The binder covered a stretch of beta strands and nearby loops on the type I-E CRISPR-associated protein Cas6/Cse3/CasE from an unclassified Chromohalobacter. This surface mixed hydrophobic and charged side chains and included the end of the target's chain. The binder was a nanobody of 120 residues, numbered here sequentially rather than by an antibody scheme.

Target sequence: MIVHYHEAAVVCHPGNPAGKLPTLEDHHKTAWQLFSGGDDYPGQARPFIFRAEPLGNNQCLFLVRSAEPFENARPCQLVLEEGAELALEWVMVPTVSTRLGPQGERLPRSRRVVAPQERWREVAQARIERHGFRVQEDTLKALPLGQVKHHRHRAGQAELMMGSAKLVVSNPLSAASAWLDGVAKMRAYGMGMLCRVR

Starting nanobody: QVQLQESGGGLVQAGGSLRLSCAASGSTEDFSLSDWDRQAPGKQRELVATITLDGQTAYADSVKGRFTISRDNAKNTVYLQMNSLKPEDTAVYYCNARDQFFRFRNNDYWGQGTQVTVSS

Backbone model:
């Protein structure tokens, strides 16, 4: 199976005020600016995924991927066949669902909580393996990346990690969907883009 | 161990050009030559140019249109072509080789740097 897509790499400042760290909302707005010049499409699905890599000195490398062409993107392809081997990395929040409250009470609805760090490899593996990949034994790593604010003027932070593994394609159609749509929650904020590691 | 050797720096008049080179040697199979950074006296180190594993390039705004990064995989070398040089381009220029699993700079190899001085 061949996946056709478009991808751009851009070094920019992520729009945060001088002297402040960028928030996930800053990354979200910057990614939209890079894709379409800043237009949200209310009521429509986001037509791209992205990753914001901090570079220091308030610089970020943005990688933006879409099935659709866009300004400064180049056409790309990825061959996905069952049994094909790929080394991939992705940024995610290491959360799991629970029906337990903060004091151990049973809740009527699930909530998301950050998993204990000793479980982060398990969480990363479970996430990628539901998307048409199998992790090659002993290659999965989960690297803590720290916390980032969601919004500048509201409470809330996200705990980030990078998953990294050598993978085997177990389902080419599912893997292709993951390549274009991402594999984790918070994709609007730059989580879950599968990137090749060399 | 990866060893990096930058070359091509020097003194040049404003409006001139230089081409920097960075050659990697040693155990390079797990690393990618990817970035040029610079550091001027009293300033923080900043990224100048990057090249991705699949050959996409990206540049800091201050050098976009004037600088070009390229890589020769056969020679294990990365280049920075610097045109239309300005006095504010005066800095020590560093190349790096990034670990295949960590795209963040904390686990990279860096060269010793090469001085670029642009006179007015």
């Amino acid at each position: 199976m061949i996946v056709h897509y478009h991808e751009a790499a851009v070094v920019c400042h992520p729009g945060n005020p001088a002297g402040k760290l960028p928030t996930l909302e800053d990354h979200h707005k910057t990614a939209w600016q890079l894709f379409s010049g800043g237009d949200d499409y209310p009521g429509q699905a986001r037509p791209f995924i992205f990753r914001a890599e901090p570079l220091g000195n308030n610089q970020c490398l943005f990688l933006v991927r879409s099935a659709e062409p866009f300004e400064n993107a180049r056409p790309c392809q990825l061959v996905l066949e069952e049994g094909a081997e790929l080394a991939l990395e992705w940024v995610m929040v290491p959360t799991v669902s629970t029906r337990l409250g903060p004091q151990g009470e049973r809740l009527p609805r699930s909530r998301r909580v950050v998993a204990p760090q000793e479980r982060w490899r398990e969480v990363a593996q479970a996430r990628i393996e539901r998307h048409g990949f199998r992790v090659q034994e002993d290659t999965l790593k989960a690297l803590p990346l720290g916390q980032v604010k969601h919004h500048r003027h509201r409470a809330g932070q996200a705990e980030l990690m990078m998953g990294s593994a050598k993978l085997v394609v177990s389902n080419p159609l599912s893997a292709a969907s993951a390549w274009l749509d991402g594999v984790a929650k918070m994709r609007a904020y730059g989580m879950g883009m599968l990137c090749r590691v060399r | 161990q990866v060893q990096l050797q930058e070359s091509g720096g020097g003194l040049v008049q404003a409006g001139g050009s230089l081409r920097l080179s960075c050659a990697a040697s040693g155990s390079t199979e797990d690393f990618s030559l990817s970035d040029w950074d610079r550091q001027a006296p009293g300033k923080q180190r900043e990224l100048v140019a990057t090249i991705t594993l699949d050959g996409q390039t990206a540049y800091a705004d201050s050098v976009k249109g004037r600088f070009t990064i390229s890589r020769d995989n056969a020679k294990n070398t990365v280049y920075l072509q610097m045109n239309s040089l300005k006095p504010e381009d005066t800095a020590v220029y560093y190349c790096n080789a990034r670990d295949q699993f960590f795209r963040f700079r904390n686990n990279d190899y860096w060269g010793q740097g090469t001085q670029v001085t642009v006179s007015s």

All structures and changes in binding came from computational prediction, with nothing measured at the bench.

At the start, nanobody framework residue L47 lay against target V11 and L55, while CDR2 covered target A9 and L61. CDR3 reached target L143, L145 and M162, and both loops met target V197 and R198. Each design was built on the running best and compared with it. Substitutions are always in the nanobody, and target residues are marked as such.

## Design 1: positions 56 and 102

Q56->S with F102->T was predicted to bind worse. Q56 in CDR2 had grazed target E7, A9 and R74, and F102 in CDR3 had rested against target L143. Both side chains became smaller, and the model could not place the binder confidently, leaving their separate effects unknown.

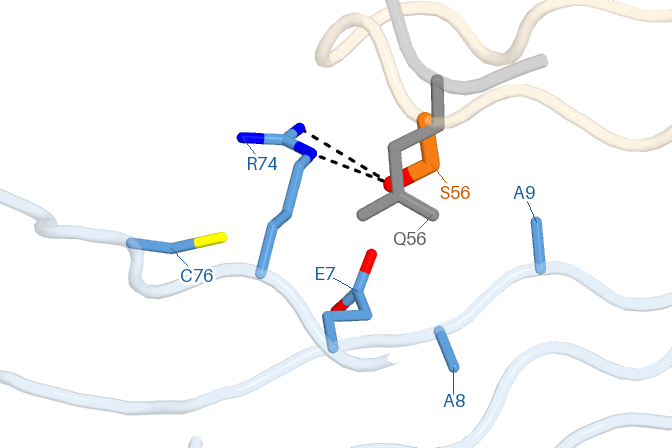
Q56->S near target E7, A9 and R74, with the old side chain gray, the new one orange and target residues blue. These views use one predicted model apiece and draw its polar contacts as dashes; the text follows the consensus of the predictions, so the two can differ.

## Design 2: positions 56 and 104

Pairing Q56->Y with F104->I also gave worse predicted binding. The ring of F104 in CDR3 had covered target P54, L145 and M162. Isoleucine might fill that hydrophobic patch less well, or tyrosine might crowd position 56, but no reliable pose emerged to decide.

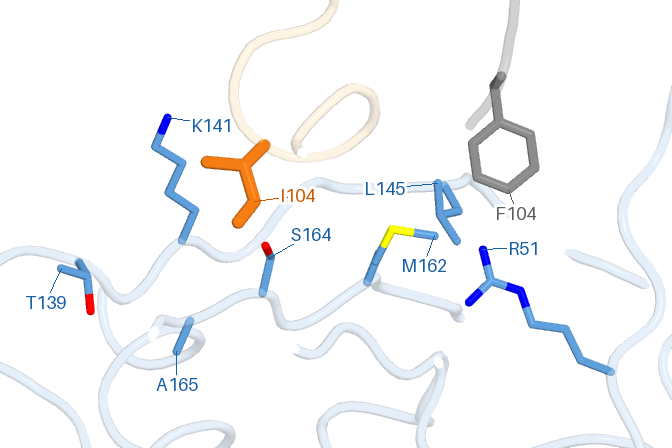
F104->I with target R51, L145 and M162.

## Design 3: positions 32 and 54

With S32->G and D54->T, the nanobody was predicted to bind far worse. S32 in CDR1 had made no consistent contact, and D54 in CDR2 had sat near the similarly charged target E7. Removing that repulsion might have seemed helpful, so the old contacts did not explain the uncertain pose that followed.

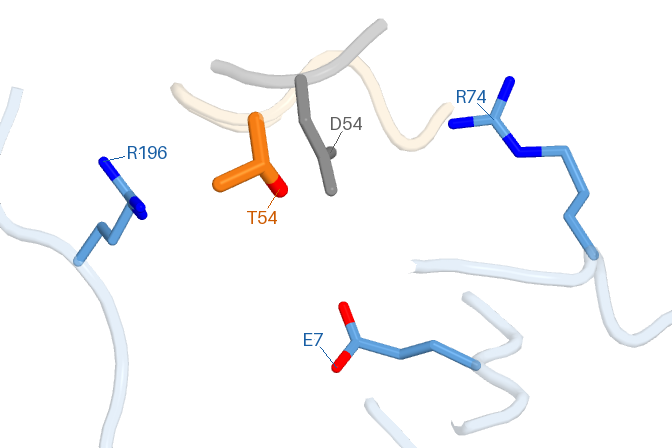
D54->T beside target E7, R74 and R196.

## Design 4: positions 56, 100 and 101

Q56->S, Q100->R and F101->L together were predicted to bind worse. In CDR3, Q100 had leaned on target V197 and R198, and F101 on target V197. The complex could not be modelled with confidence, as in the earlier design containing S56.

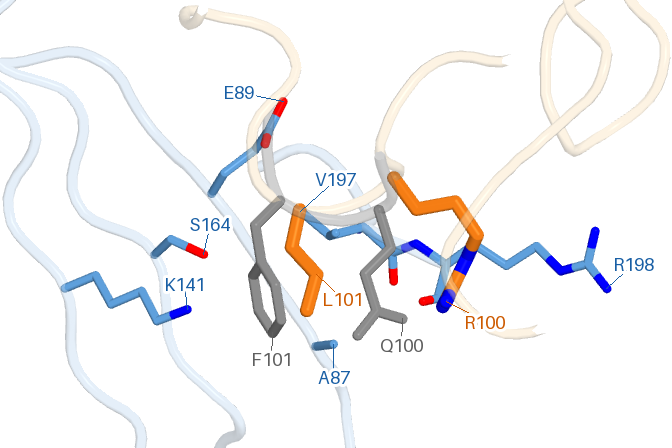
Q100->R and F101->L with target E89, V197 and R198.

## Design 5: position 100

Q100->R alone was predicted to bind about as well as the start. Arginine traded the glutamine's packing for a hydrogen bond to the backbone of target R198, apparently an even exchange. The starting nanobody remained the running best.

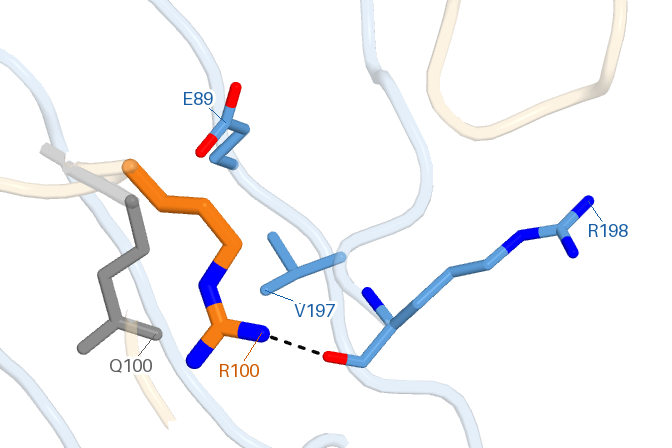
Q100->R near target E89, V197 and R198.

## Design 6: positions 52, 100 and 101

The combination of T52->F, Q100->R and F101->L was predicted to bind better and became the running best. T52 in CDR2 had lacked a stable partner, whereas phenylalanine nestled against target A9, L61, L63 and R198. R100 and L101 only brushed the target. S32 gained a hydrogen bond to the backbone of target R198, although binder R98 also came near that residue's positive charge. Burying the new ring was a plausible source of the gain, but T52->F was not tested alone.

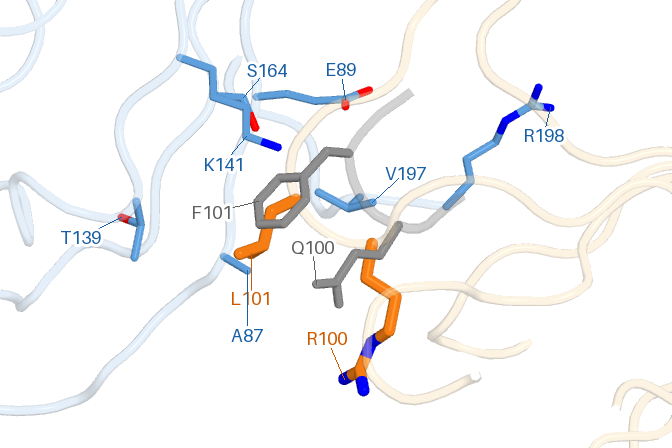
Q100->R and F101->L with target S164, V197 and R198.

## Design 7: positions 32 and 102

S32->W plus F102->E was predicted to bind far worse. Tryptophan removed the small hydroxyl side chain that had reached the backbone of target R198, and glutamate put a charge where F102 had met target L143 and S164. Either could have left the pose unresolved.

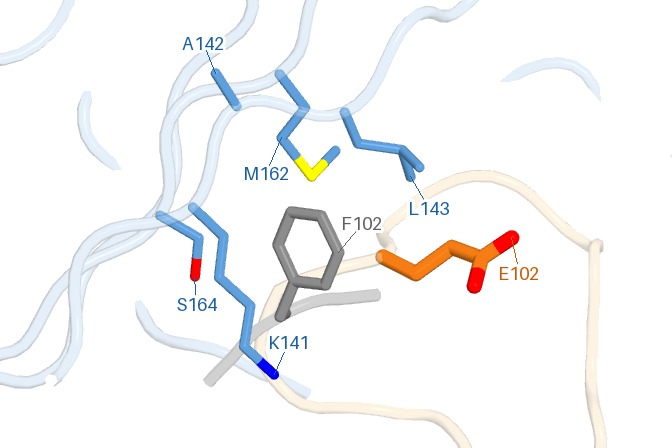
F102->E near target K141, L143 and S164.

## Design 8: positions 101 and 104

Predicted binding was essentially unchanged by L101->I and F104->R, and neither was kept. Position 101 shifted its light contact from target S164 to L143. R104 gave up the ring's broad packing but hydrogen-bonded to the backbone of target P144, which may have compensated. Binder R103 also gained contact with target V197, while F102 left target L143.

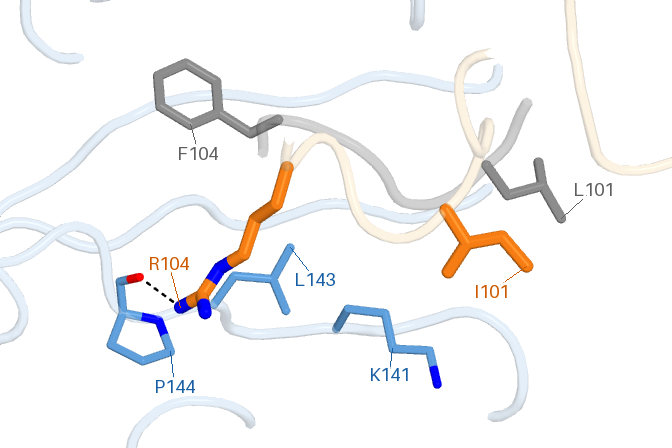
L101->I and F104->R with target K141, L143 and P144.

## Design 9: position 54

D54->N by itself was predicted to bind far worse, with no dependable pose. In the running best, D54 had formed a salt bridge with target R74. Asparagine keeps roughly the same shape without the charge, suggesting that this attraction outweighed repulsion from target E7.

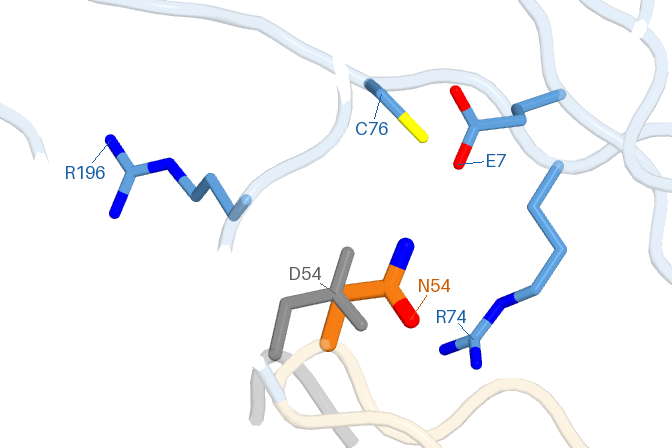
D54->N among target E7, R74 and R196.

## Design 10: positions 54 and 105

A design carrying D54->G and R105->G was likewise predicted to bind far worse. R105 in CDR3 had merely skimmed target L145. Losing the salt bridge from D54 could account for the unsettled pose, though the glycines may also have loosened both loops.

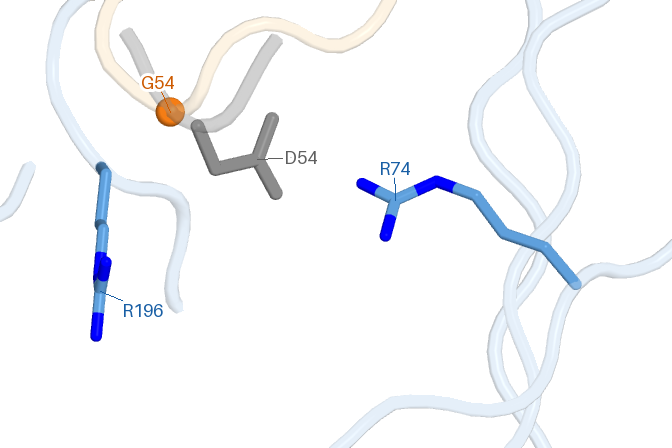
D54->G with target R74 and R196.

## Design 11: position 56

The single substitution Q56->R gave far worse predicted binding. Q56 had hydrogen-bonded to the backbone of target E7 while lying against target A9 and R74. A longer, positive side chain probably suited this spot beside an arginine poorly, though no trustworthy pose was available to check.

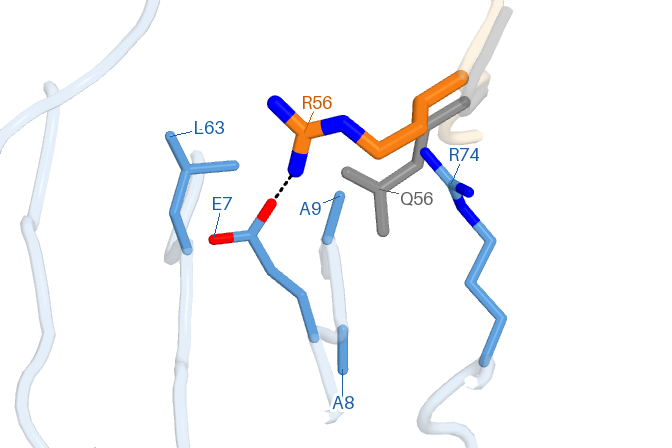
Q56->R beside target E7, A9 and R74.

## Design 12: positions 99 and 102

D99->E with F102->T was predicted to bind far better, and both entered the running best. Position 99 in CDR3 had no lasting target contact before or after, and T102 lost the ring's contacts with target L143 and S164. The gains lay elsewhere: the backbones of binder I51 and R105 hydrogen-bonded to target R198 and E53, respectively, and Q56 bonded to target R74. CDR3 may have settled differently, but the contacts did not show which substitution was responsible.

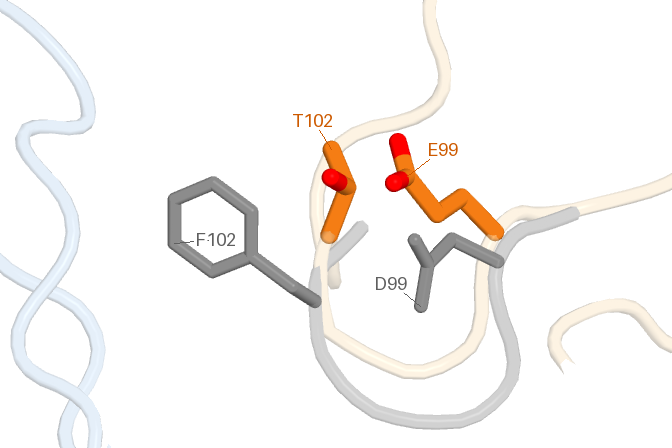
D99->E and F102->T, with no target residue near enough to draw.

## Design 13: positions 56, 99 and 104

Combining Q56->S, E99->P and F104->R produced a nanobody predicted to bind far worse. Q56 had bonded to target R74, F104 had covered target E53, P54 and L145, and E99 had no regular partner. Proline could have distorted CDR3, and serine again shortened position 56, but without a credible pose the causes stayed entangled.

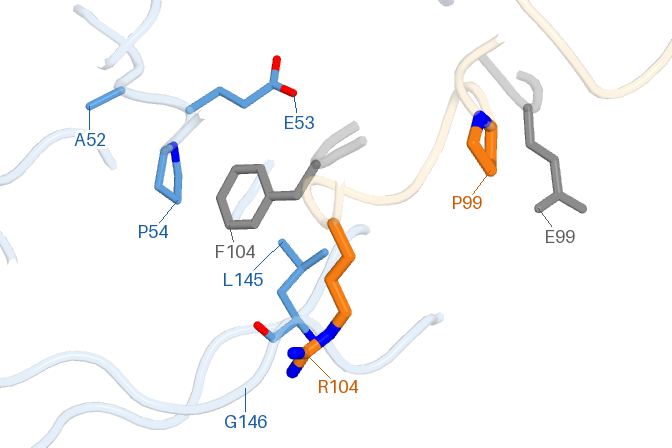
E99->P and F104->R with target E53, P54 and L145.

## Design 14: position 53

L53->S was predicted to bind better and was carried forward. The CDR2 leucine had made only glancing contact with target V197 and R198, whereas serine hydrogen-bonded to the backbone of target V197. A small polar group seemed to suit this chain end, even though binder D54 moved close to target E7 again.

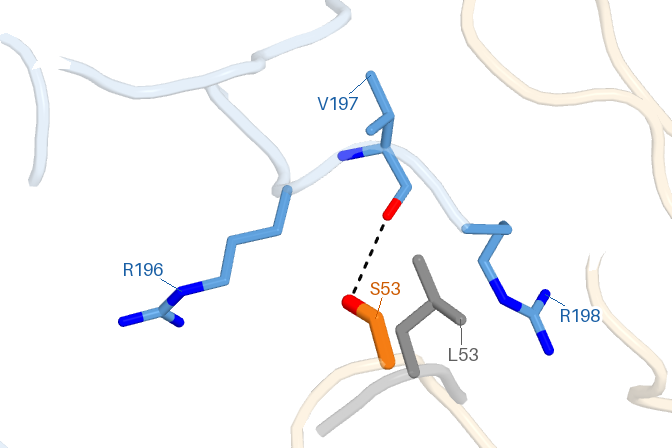
L53->S next to target R196, V197 and R198.

## Design 15: position 52

After F52->L, the nanobody was predicted to bind worse. Leucine kept contact with target L63 and R198 but no longer reached target A9 or L61. Binder I51 lost its bond to target R198, and Q56 and L101 rearranged their contacts. The larger ring apparently filled this patch more completely.

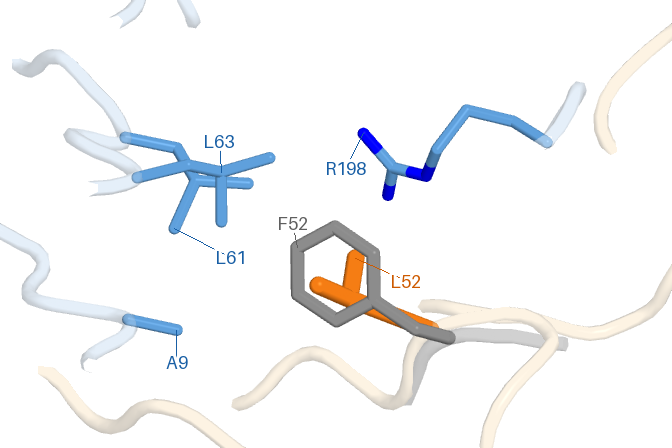
F52->L with target A9, L61, L63 and R198.

## Design 16: positions 59, 98 and 105

Y59->E, R98->I and R105->K were jointly predicted to bind far worse, and their pose was uncertain. Y59 in CDR2 had lightly touched target V11. R98 in CDR3 had formed a salt bridge with target E53, which R105 also engaged through its backbone. Isoleucine cannot make that bridge, a possible but unisolated cause.

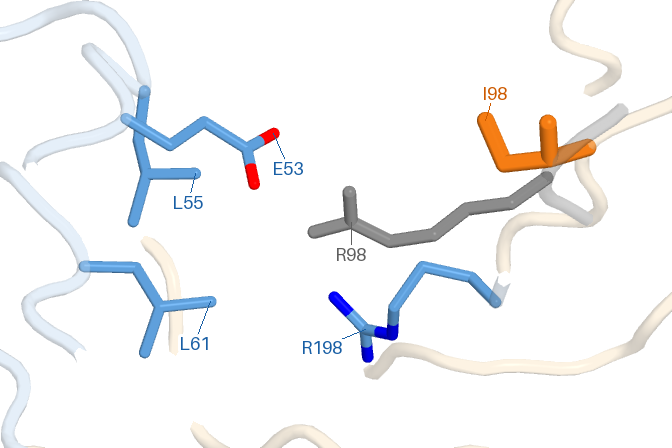
R98->I with target E53, L55, L61 and R198.

## Design 17: positions 56 and 105

For Q56->S with R105->G, predicted binding was far worse and the binder's placement unclear. Serine was probably too short to replace the bond from Q56 to the backbone of target E7. Glycine could still offer a backbone bond to target E53, but might hold it less steadily.

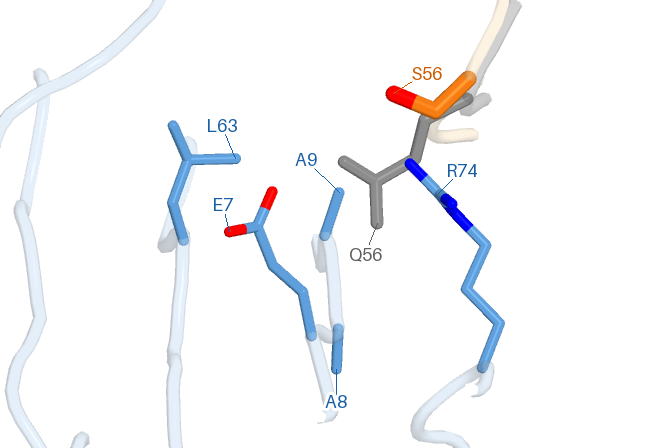
Q56->S near target E7, A9 and R74.

## Design 18: position 104

F104->D was predicted to bind far worse. The ring had spread across target R51, E53, P54, V91, L145 and M162, whereas aspartate found no stable contact. The backbone bonds from binder I51 and R105 also disappeared. A short acid seemed ill suited to a largely hydrophobic patch bordering target E53.

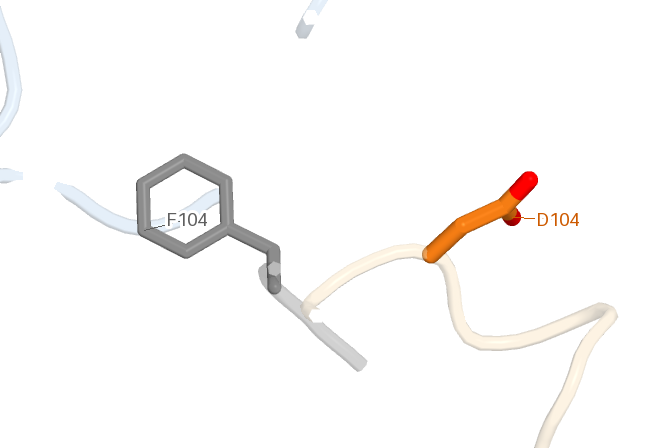
F104->D, with no target residue within drawing range.

## What the predictions favored

The overall best was design 14, carrying T52->F, L53->S, D99->E, Q100->R, F101->L and F102->T. It had a confidently modelled interface and was predicted to bind far better than the start.

Final nanobody: QVQLQESGGGLVQAGGSLRLSCAASGSTEDFSLSDWDRQAPGKQRELVATIFSDGQTAYADSVKGRFTISRDNAKNTVYLQMNSLKPEDTAVYYCNARERLTRFRNNDYWGQGTQVTVSS

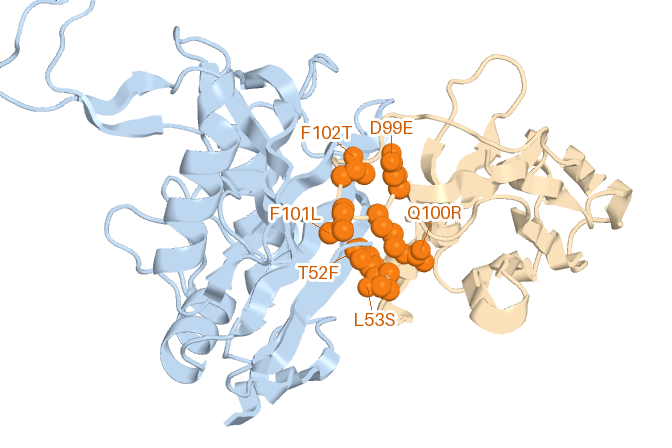
The whole final complex, with the target pale blue, the nanobody pale orange and side chains that differ from the start as orange spheres.

The predictions favored an aromatic ring at binder position 52, over target A9, L61 and L63, and a small hydrogen-bonding side chain at 53, by target V197. They favored an acid at 54, which finally bridged target R74 and R196, and glutamine at 56, although only its replacement by arginine was tested alone. Position 104 suited phenylalanine over target P54, L145 and M162, with arginine tolerated in one pairing. Binder S32, D35, T50 and I51 held target R198, while R98 and R105 engaged target E53, but their individual contributions remained untested.

Positions 100 and 102 did not need their original contacts. The changes to avoid, on these predictions, were removing the charge at 54, replacing glutamine at 56, shrinking the ring at 52 and placing an acid at 104.